The target was a DUF4304 domain-containing protein from Bacillaceae.

Target sequence: MTKEELVKFLDGLFKTNSFIKKGRKWTMTNDELIKIIILSRSRFGNYYYLDYGITIKNIELDGLVMHIYHSLGSLNGSDFTRMMNLLNLDTSITDKDRKEELENLIQNEIFTFFSAINNENDLLSNLKNRENLNDVPLCVKKYYQIK

Starting nanobody: EVQLVESGGGLVQPGGSLRLSCAASGFTSDDYNDYWVRQAPGKGLEWVATIRYGDDSKYYVDSVKGRFTISRDNAKKSLYLQMNSLRAEDTAVYYCARRGGRHGLGSTDYGDGEYRGQGTLVTVSS

Folding the sequences together gives this model.
Amino acid sequence: MTKEELVKFLDGLFKTNSFIKKGRKWTMTNDELIKIIILSRSRFGNYYYLDYGITIKNIELDGLVMHIYHSLGSLNGSDFTRMMNLLNLDTSITDKDRKEELENLIQNEIFTFFSAINNENDLLSNLKNRENLNDVPLCVKKYYQIK
Amino acid sequence: EVQLVESGGGLVQPGGSLRLSCAASGFTSDDYNDYWVRQAPGKGLEWVATIRYGDDSKYYVDSVKGRFTISRDNAKKSLYLQMNSLRAEDTAVYYCARRGGRHGLGSTDYGDGEYRGQGTLVTVSS
Repeated sequence: MTKEELVKFLDGLFKTNSFIKKGRKWTMTNDELIKIIILSRSRFGNYYYLDYGITIKNIELDGLVMHIYHSLGSLNGSDFTRMMNLLNLDTSITDKDRKEELENLIQNEIFTFFSAINNENDLLSNLKNRENLNDVPLCVKKYYQIK
Repeated sequence: EVQLVESGGGLVQPGGSLRLSCAASGFTSDDYNDYWVRQAPGKGLEWVATIRYGDDSKYYVDSVKGRFTISRDNAKKSLYLQMNSLRAEDTAVYYCARRGGRHGLGSTDYGDGEYRGQGTLVTVSS
């Protein structure tokens, strides 16, 4: 699979889910939040990352790419290993298997995360349910008055 | 300036062990996902192992599971790869790297949050 084929596949999948593409970034915007998915190439090889998260429209980014950040596969080890192999375009994985397995990972993690968070109340509930907020920027903590 | 410096490579017989070290300097925090990649002669880069920010969850490529262990010591600002039961196919230059973590991709540039060292050569040969 080439980079162009990967981008075309992801674009089809994300557009079906109401995202709008600009470059290698896909967004879905409502009154309060911007949902963001980003395809990034490693500087060190022909492998890629899918990062995703949320920008809160009412606060400045102050140099951040997004306010709430995740990387695909970061939630469990078998998903991370699978993600790394699927997004390494030098692997011998067939285009059919790569597409099917990537779609499954994206549906189970990215679309599940986004479907649960549609406004600031949903986002605040998500943050309050976390074990800690070490990966949450100070600007978000101040805005929601959480620690 | 930020740096990652690998050490501990060398020549070892099949079935032997090596411990690779990666010293981090110049970083304002250690709150990254850290990983090892390797490049065998004439081949592309292969991801080997990751240790995740926060909970230190550890992940491995299938070919090294049960033989390699990633770890880190934030007090010493060091990342390690313990390699046991080495095989000829483990021969490669090994690189440590950092990406993402506590604040995601860092500032405003996607490339700004990914760092890699110069590499250390591991040769597994009789």

Every structure and binding effect here was computed, not measured, and could be mistaken.

## Design 1

We began with the binder's Glu114 to Trp, in CDR3 (numbering runs sequentially along each chain). The glutamate hydrogen-bonded to the target's Ser42, Arg43 and Tyr49 and lay against Phe44. When this change was made, predicted binding fell sharply. No reliable pose emerged, perhaps because a bulky indole could not reproduce that polar network. The starting nanobody remained the incumbent, our best design so far.

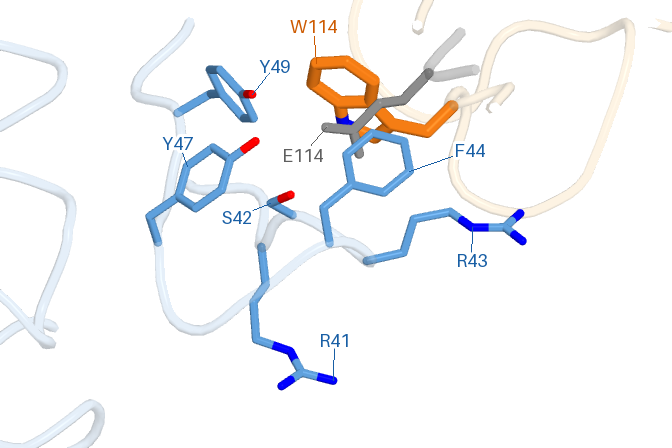
Glu114 to Trp near target Ser42, Arg43 and Tyr49, with the old side chain gray, the new orange and the target's residues blue. These views use one predicted model apiece and draw its polar contacts as dashes; a bond that most other predictions lack is treated as absent in the text.

## Design 2

Next came Arg52 to Tyr, in CDR2, with Glu114 to Leu. Unlike the well-connected glutamate, Arg52 only grazed the target's Ser74 and Leu75. At a glance, the pair seemed to hurt modelled binding badly. The binder could not be placed with confidence. Leucine's inability to form side-chain hydrogen bonds was a plausible cause, though either change could have contributed.

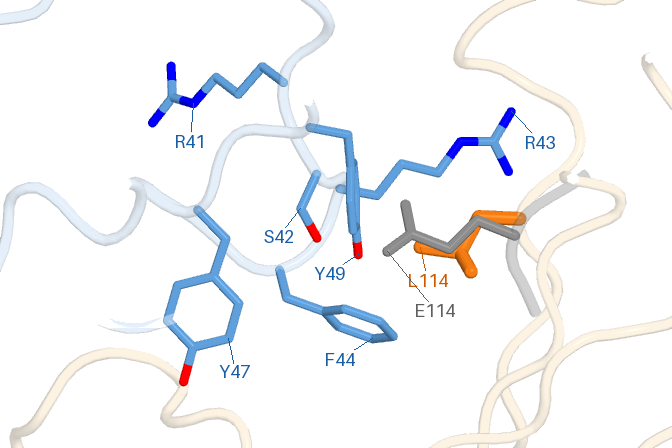
Glu114 to Leu beside target Ser42, Phe44 and Tyr49.

## Design 3

This design combined Arg99 to Gln and His103 to Met in CDR3. Arg99 formed a salt bridge with the target's Asp51 and rested on Tyr49, while His103 brushed Leu64. Introducing both lowered predicted binding and left the pose uncertain. Neutral glutamine could not make that salt bridge, which may have been the cost.

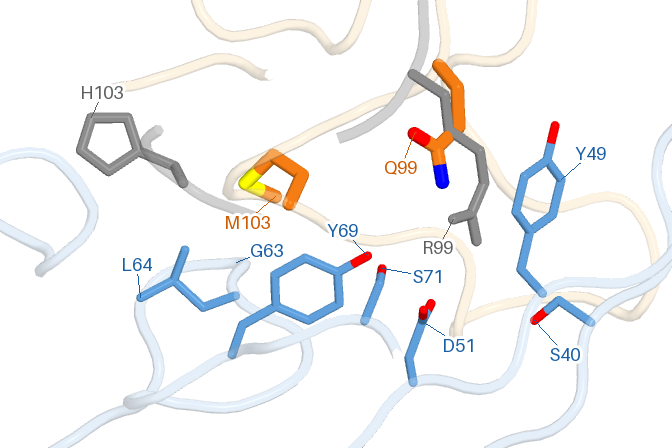
Arg99 to Gln and His103 to Met, with target Tyr49, Asp51 and Leu64.

## Design 4

What about Glu114 to Asp, which kept the charge at the position bonded to the target's Ser42, Arg43 and Tyr49? With this change, computed binding went down, and no dependable pose appeared. Aspartate is one carbon shorter, so reach probably mattered here.

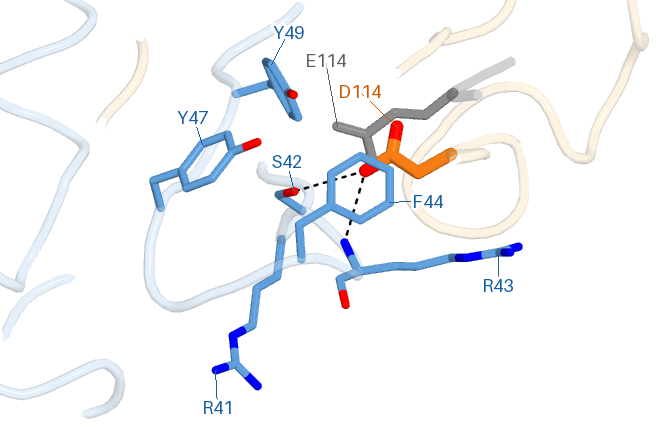
Glu114 to Asp near target Ser42, Arg43 and Tyr49.

## Design 5

Gly113 to Glu came with Glu114 to His, moving the acid from its hydrogen-bonding site to a position without stable target contact. On a quick look, this seemed to weaken predicted binding. There was no trustworthy pose to inspect, but a neighbouring glutamate apparently could not stand in for the original.

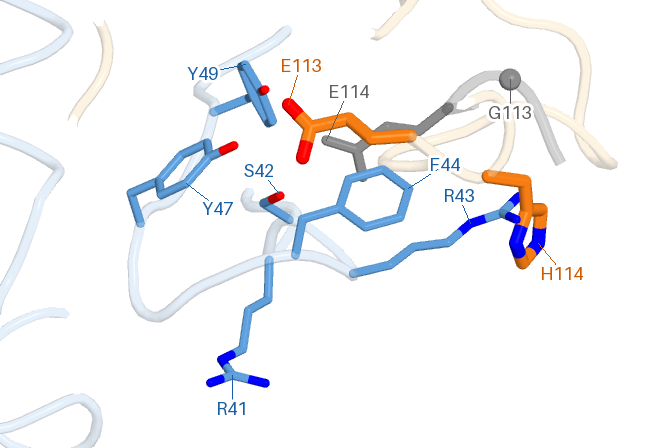
Gly113 to Glu and Glu114 to His, laid onto the earlier design's pose near target Ser42, Arg43 and Tyr49.

## Design 6

Here Tyr59 to Trp accompanied Glu114 to Asp. Tyr59, in CDR2, lay against the target's Gly77 and Phe80. Introducing the pair reduced expected binding, again with an unresolved pose. Aspartate alone had done likewise, so the larger ring offered no evident rescue.

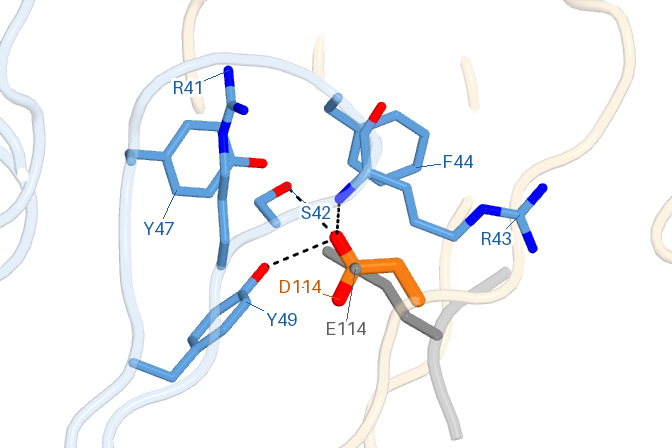
Glu114 to Asp among target Ser42, Phe44 and Tyr49.

## Design 7

Tyr53 to Asn replaced a CDR2 ring that leaned on the target's Asp135 and hydrogen-bonded to the Asn134 backbone. With this change, predicted binding went up, and the design became the incumbent. Asn53 only skimmed Asp135, while the binder's Arg102 gained contact with target Pro137. The loops may have settled differently, but the contacts did not clearly explain the gain.

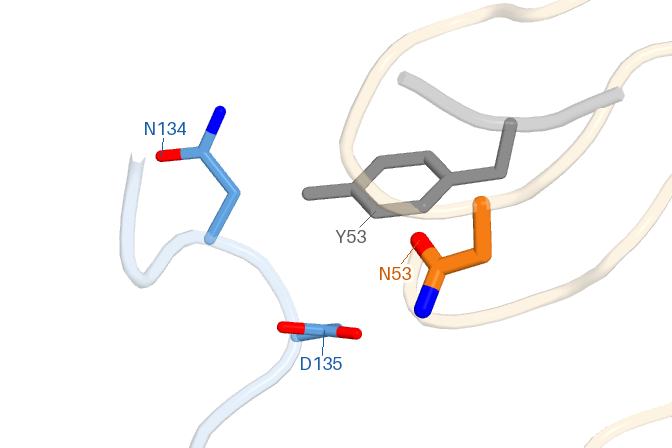
Tyr53 to Asn beside target Asn134 and Asp135.

## Design 8

Arg102 to Ser shortened a CDR3 residue that touched the target's Tyr69 and Pro137 and bonded to the backbones of Val65 and Asp135. In brief, it seemed neutral for modelled binding, and it was not kept. Serine made only glancing contacts, and the binder's Thr108 lost a hydrogen bond to target Arg24. The arginine's contacts were apparently worth less than they looked.

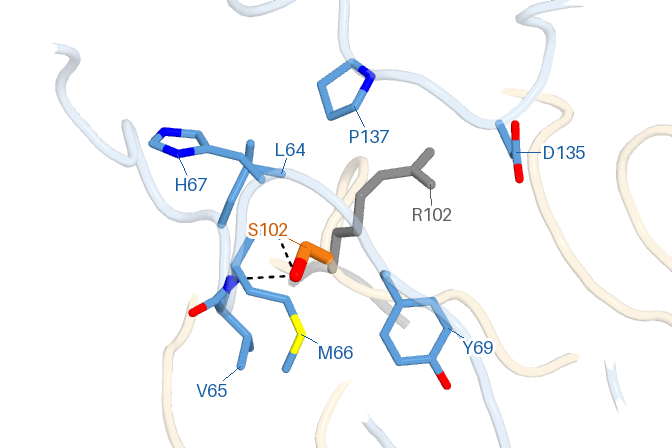
Arg102 to Ser with target Val65, Tyr69, Asp135 and Pro137.

## Design 9

Three changes arrived together: Asn53 to Phe, Gly101 to Pro and His103 to Met. Asn53 and Gly101 grazed the target's Asp135 and Tyr69, respectively, and His103 rested on Leu64. Introducing them raised predicted binding, and all three were carried forward.

Phe53 settled against the target's Asp135, Pro101 against Leu64 and Tyr69, and Met103 against Val65. Backbone hydrogen bonds joined Pro101 to target Val65 and Met103 to target Gly63. Although some contacts elsewhere disappeared, a stiffer, greasier loop may have suited this hydrophobic patch. No single change could claim the credit.

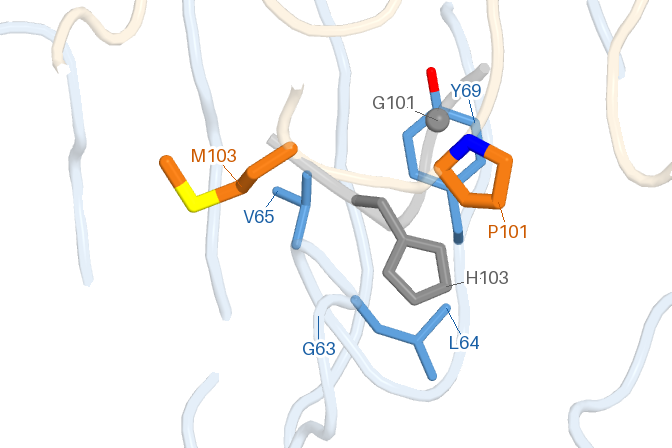
Gly101 to Pro and His103 to Met beside target Gly63, Leu64, Val65 and Tyr69.

## Design 10

Further along CDR3 came Tyr110 to Glu and Gly111 to Ser. The tyrosine hydrogen-bonded to the target's Lys3 and touched Arg24, Ser40 and Arg41; the glycine's backbone bonded to Arg43. With both changes, computed binding rose sharply, giving a new incumbent.

Glu110 formed a salt bridge with target Lys3, both new residues bonded to the Arg41 backbone, and Ser111 kept the Arg43 bond. The binder's Val37, Tyr95 and Ala97 gathered around target Phe44 as Glu114 left it. Better charge matching and added packing probably helped, though the two changes were never separated.

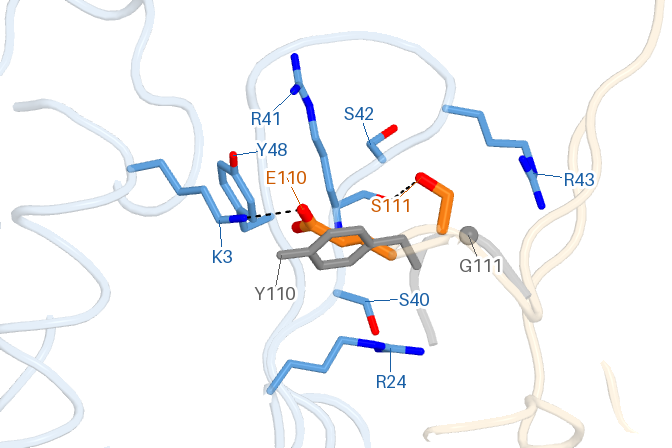
Tyr110 to Glu and Gly111 to Ser with target Lys3, Arg41 and Arg43.

## Design 11

Arg99 to Leu was paired with Gly104 to Arg. Arg99 now engaged the target's Tyr49, Asp51 and Ser71, while Gly104 scarcely reached Arg24. The pair appeared to hurt predicted binding. Leu99 retained only target Tyr49, Arg104 brushed Leu64, and the binder shifted. As with glutamine earlier, the missing salt bridge was a likely contributor.

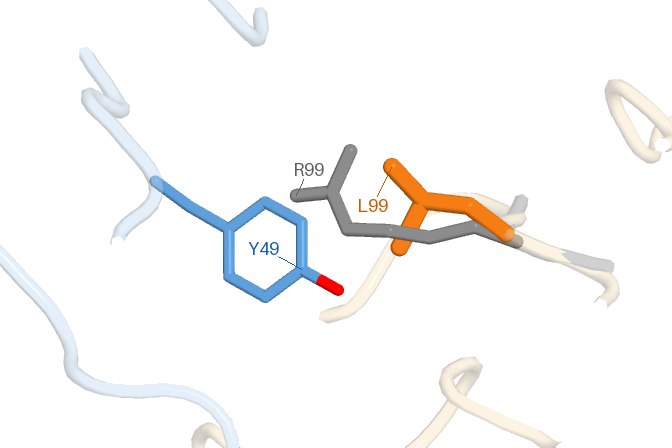
Arg99 to Leu near target Tyr49, with the old binder laid onto the new pose.

## Design 12

Next were Arg52 to Lys, Met103 to Gly and Glu110 to Asp. On the target, Arg52 held Ser74, Met103 covered Ile38 and Val65, and Glu110 paired with Lys3. Introducing these lowered expected binding. Lys52 and Asp110 preserved the polar bonds, but Gly103 hardly met the target, so lost methionine packing was the leading suspect.

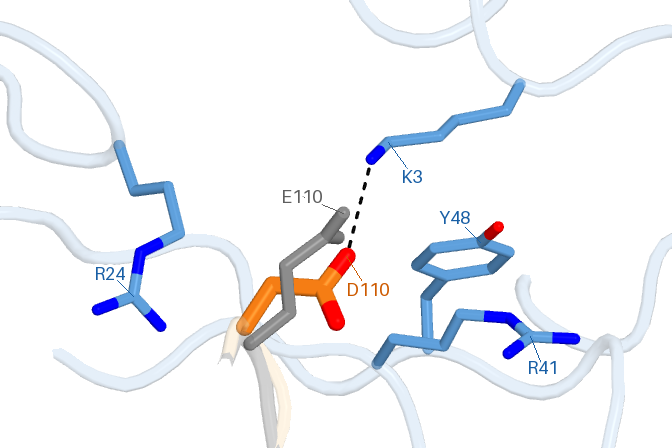
Glu110 to Asp beside target Lys3 and Arg41.

## Design 13

Gly104 to Glu and Asp112 to Arg altered two residues that skimmed the target's Arg24, with Asp112 also brushing Arg43. When both were changed, modelled binding dropped steeply. Glu104 found no lasting partner, and Arg112 lay against target Ile38 and Val65. The binder's Asp109 and Ser111 lost bonds to target Arg43, suggesting that added positive charge disturbed the loop beside this basic patch.

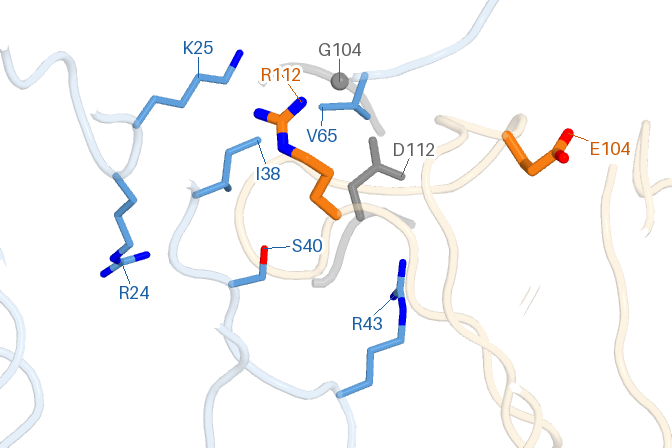
Gly104 to Glu and Asp112 to Arg with target Arg24, Ile38, Arg43 and Val65.

## Design 14

Gly104 to Phe put a large ring where glycine had just reached the target's Arg24. It seemed to make little difference to predicted binding, and the incumbent stayed. Phenylalanine made the same faint contact, so its bulk probably found nothing to fill.

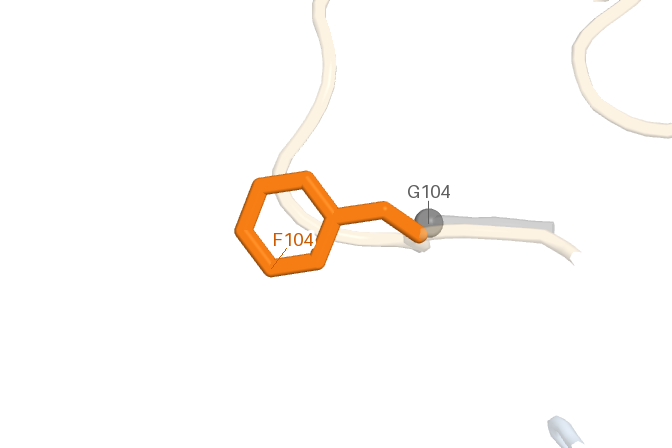
Gly104 to Phe, with no target residue close enough to draw.

## Design 15

Then came Gly100 to Leu and Met103 to Glu. Gly100 grazed the target's Tyr69, and Met103 sat on Ile38 and Val65. Introducing both greatly reduced computed binding. The pose moved, Leu100 had no stable contact, Glu103 only brushed target Val65, and framework contacts with target Phe44 were lost. Charge on a hydrophobic patch, crowding at position 100, or both could have been responsible.

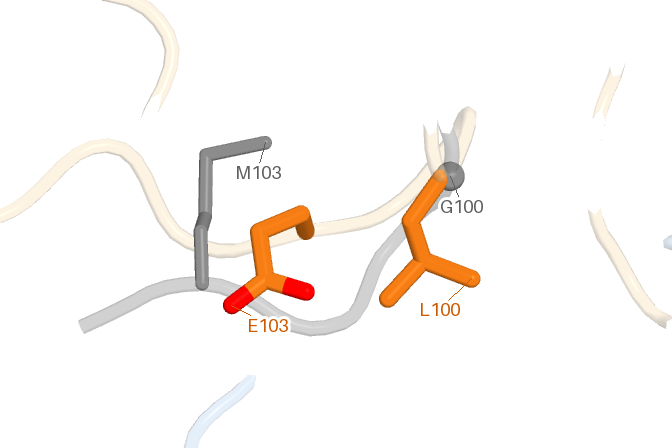
Gly100 to Leu and Met103 to Glu, with the old binder laid onto the new pose and no target residue near enough to draw.

## Design 16

Arg52 to Lys now appeared alone, at the residue touching the target's Ser74 and bonding to its backbone. With this change, predicted binding stayed about level, and arginine was retained. Lysine preserved both interactions, suggesting that either long, basic side chain would serve.

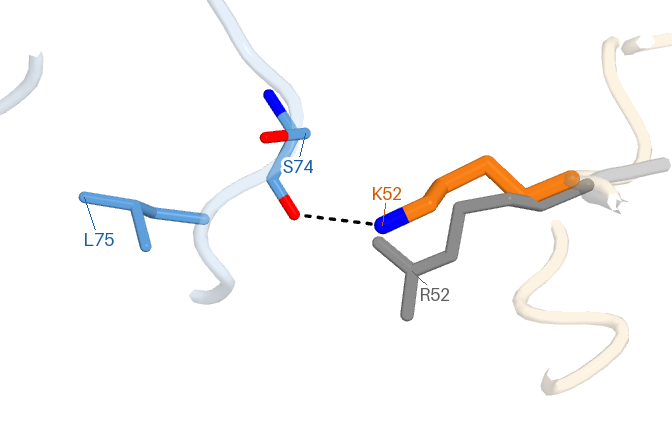
Arg52 to Lys beside target Ser74 and Leu75.

## Design 17

This design combined Ala97 to Ile, Arg102 to Met and Tyr115 to Trp. Ala97 touched the target's Phe44, Arg102 engaged Asp62 and Leu64, and Tyr115 had no steady partner. The set seemed to weaken modelled binding. In a shifted pose, Met102 met target Tyr69, while Ile97 and Trp115 made only slight contacts. Since position 102 had earlier tolerated serine, crowding around target Phe44 was a reasonable guess.

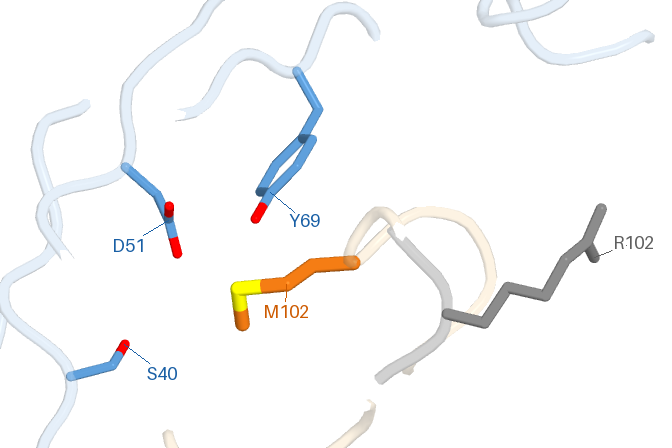
Arg102 to Met near target Ser40, Asp51 and Tyr69, with the old binder laid onto the new pose.

## Design 18

Arg102 to Ile came with Asp109 to Ile and Ser111 to Pro. Arg102 contacted the target's Asp62 and Leu64, Asp109 formed a salt bridge with Arg43, and Ser111 bonded to Arg41 and Arg43. Introducing all three cut predicted binding severely. The binder moved, with Ile102 on target Tyr69, Ile109 on target Arg24 and Ile38, and Pro111 disengaged. This packing apparently could not replace the lost polar bonds and contacts around target Phe44.

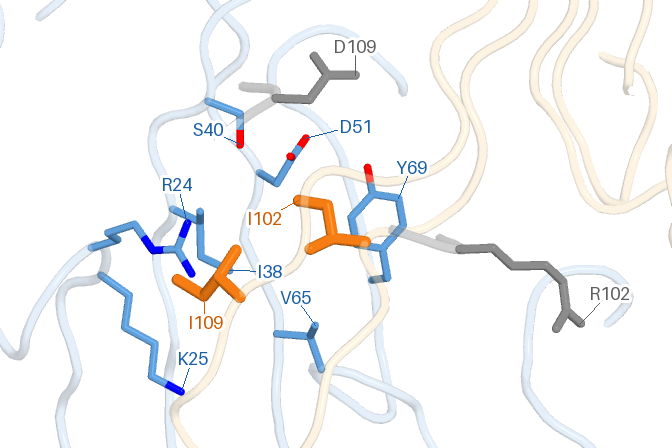
Arg102 to Ile and Asp109 to Ile near target Arg24, Ile38 and Tyr69, with the old binder laid onto the new pose.

## What the predictions favored

The best was design 10, predicted to bind far better than the start. It carried Tyr53 to Phe, Gly101 to Pro, His103 to Met, Tyr110 to Glu and Gly111 to Ser.

Final sequence: EVQLVESGGGLVQPGGSLRLSCAASGFTSDDYNDYWVRQAPGKGLEWVATIRFGDDSKYYVDSVKGRFTISRDNAKKSLYLQMNSLRAEDTAVYYCARRGPRMGLGSTDESDGEYRGQGTLVTVSS

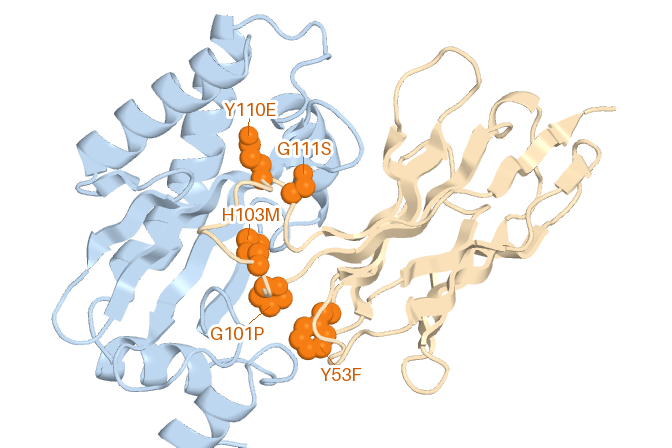
The final complex, with the target pale blue, the binder pale orange and side chains that differ from the start as orange spheres.

So what did this target want? The predictions favored a CDR3 with matched polar groups: Glu114 reaching the target's Arg43 and Tyr49, Arg99 opposite its Asp51, and Asp109, Glu110 and Ser111 facing its basic Lys3, Arg41 and Arg43. They favored nonpolar Pro101, Met103 and Leu105 over the target patch around Ile38, Leu64 and Val65. A small Ala97 joined the framework's Val37, Leu45 and Tyr95 around target Phe44, while the binder's Trp47 covered target Phe80 and Met84.

The binder tolerated lysine at 52, phenylalanine at 104 and, in an earlier design, serine at 102. The predictions argued against replacing Glu114, even with aspartate. Less directly, because those changes came in groups, they argued against neutralizing Arg99, shrinking or charging Met103, enlarging positions 97 or 100, and making the stretch from 109 to 112 hydrophobic or positive.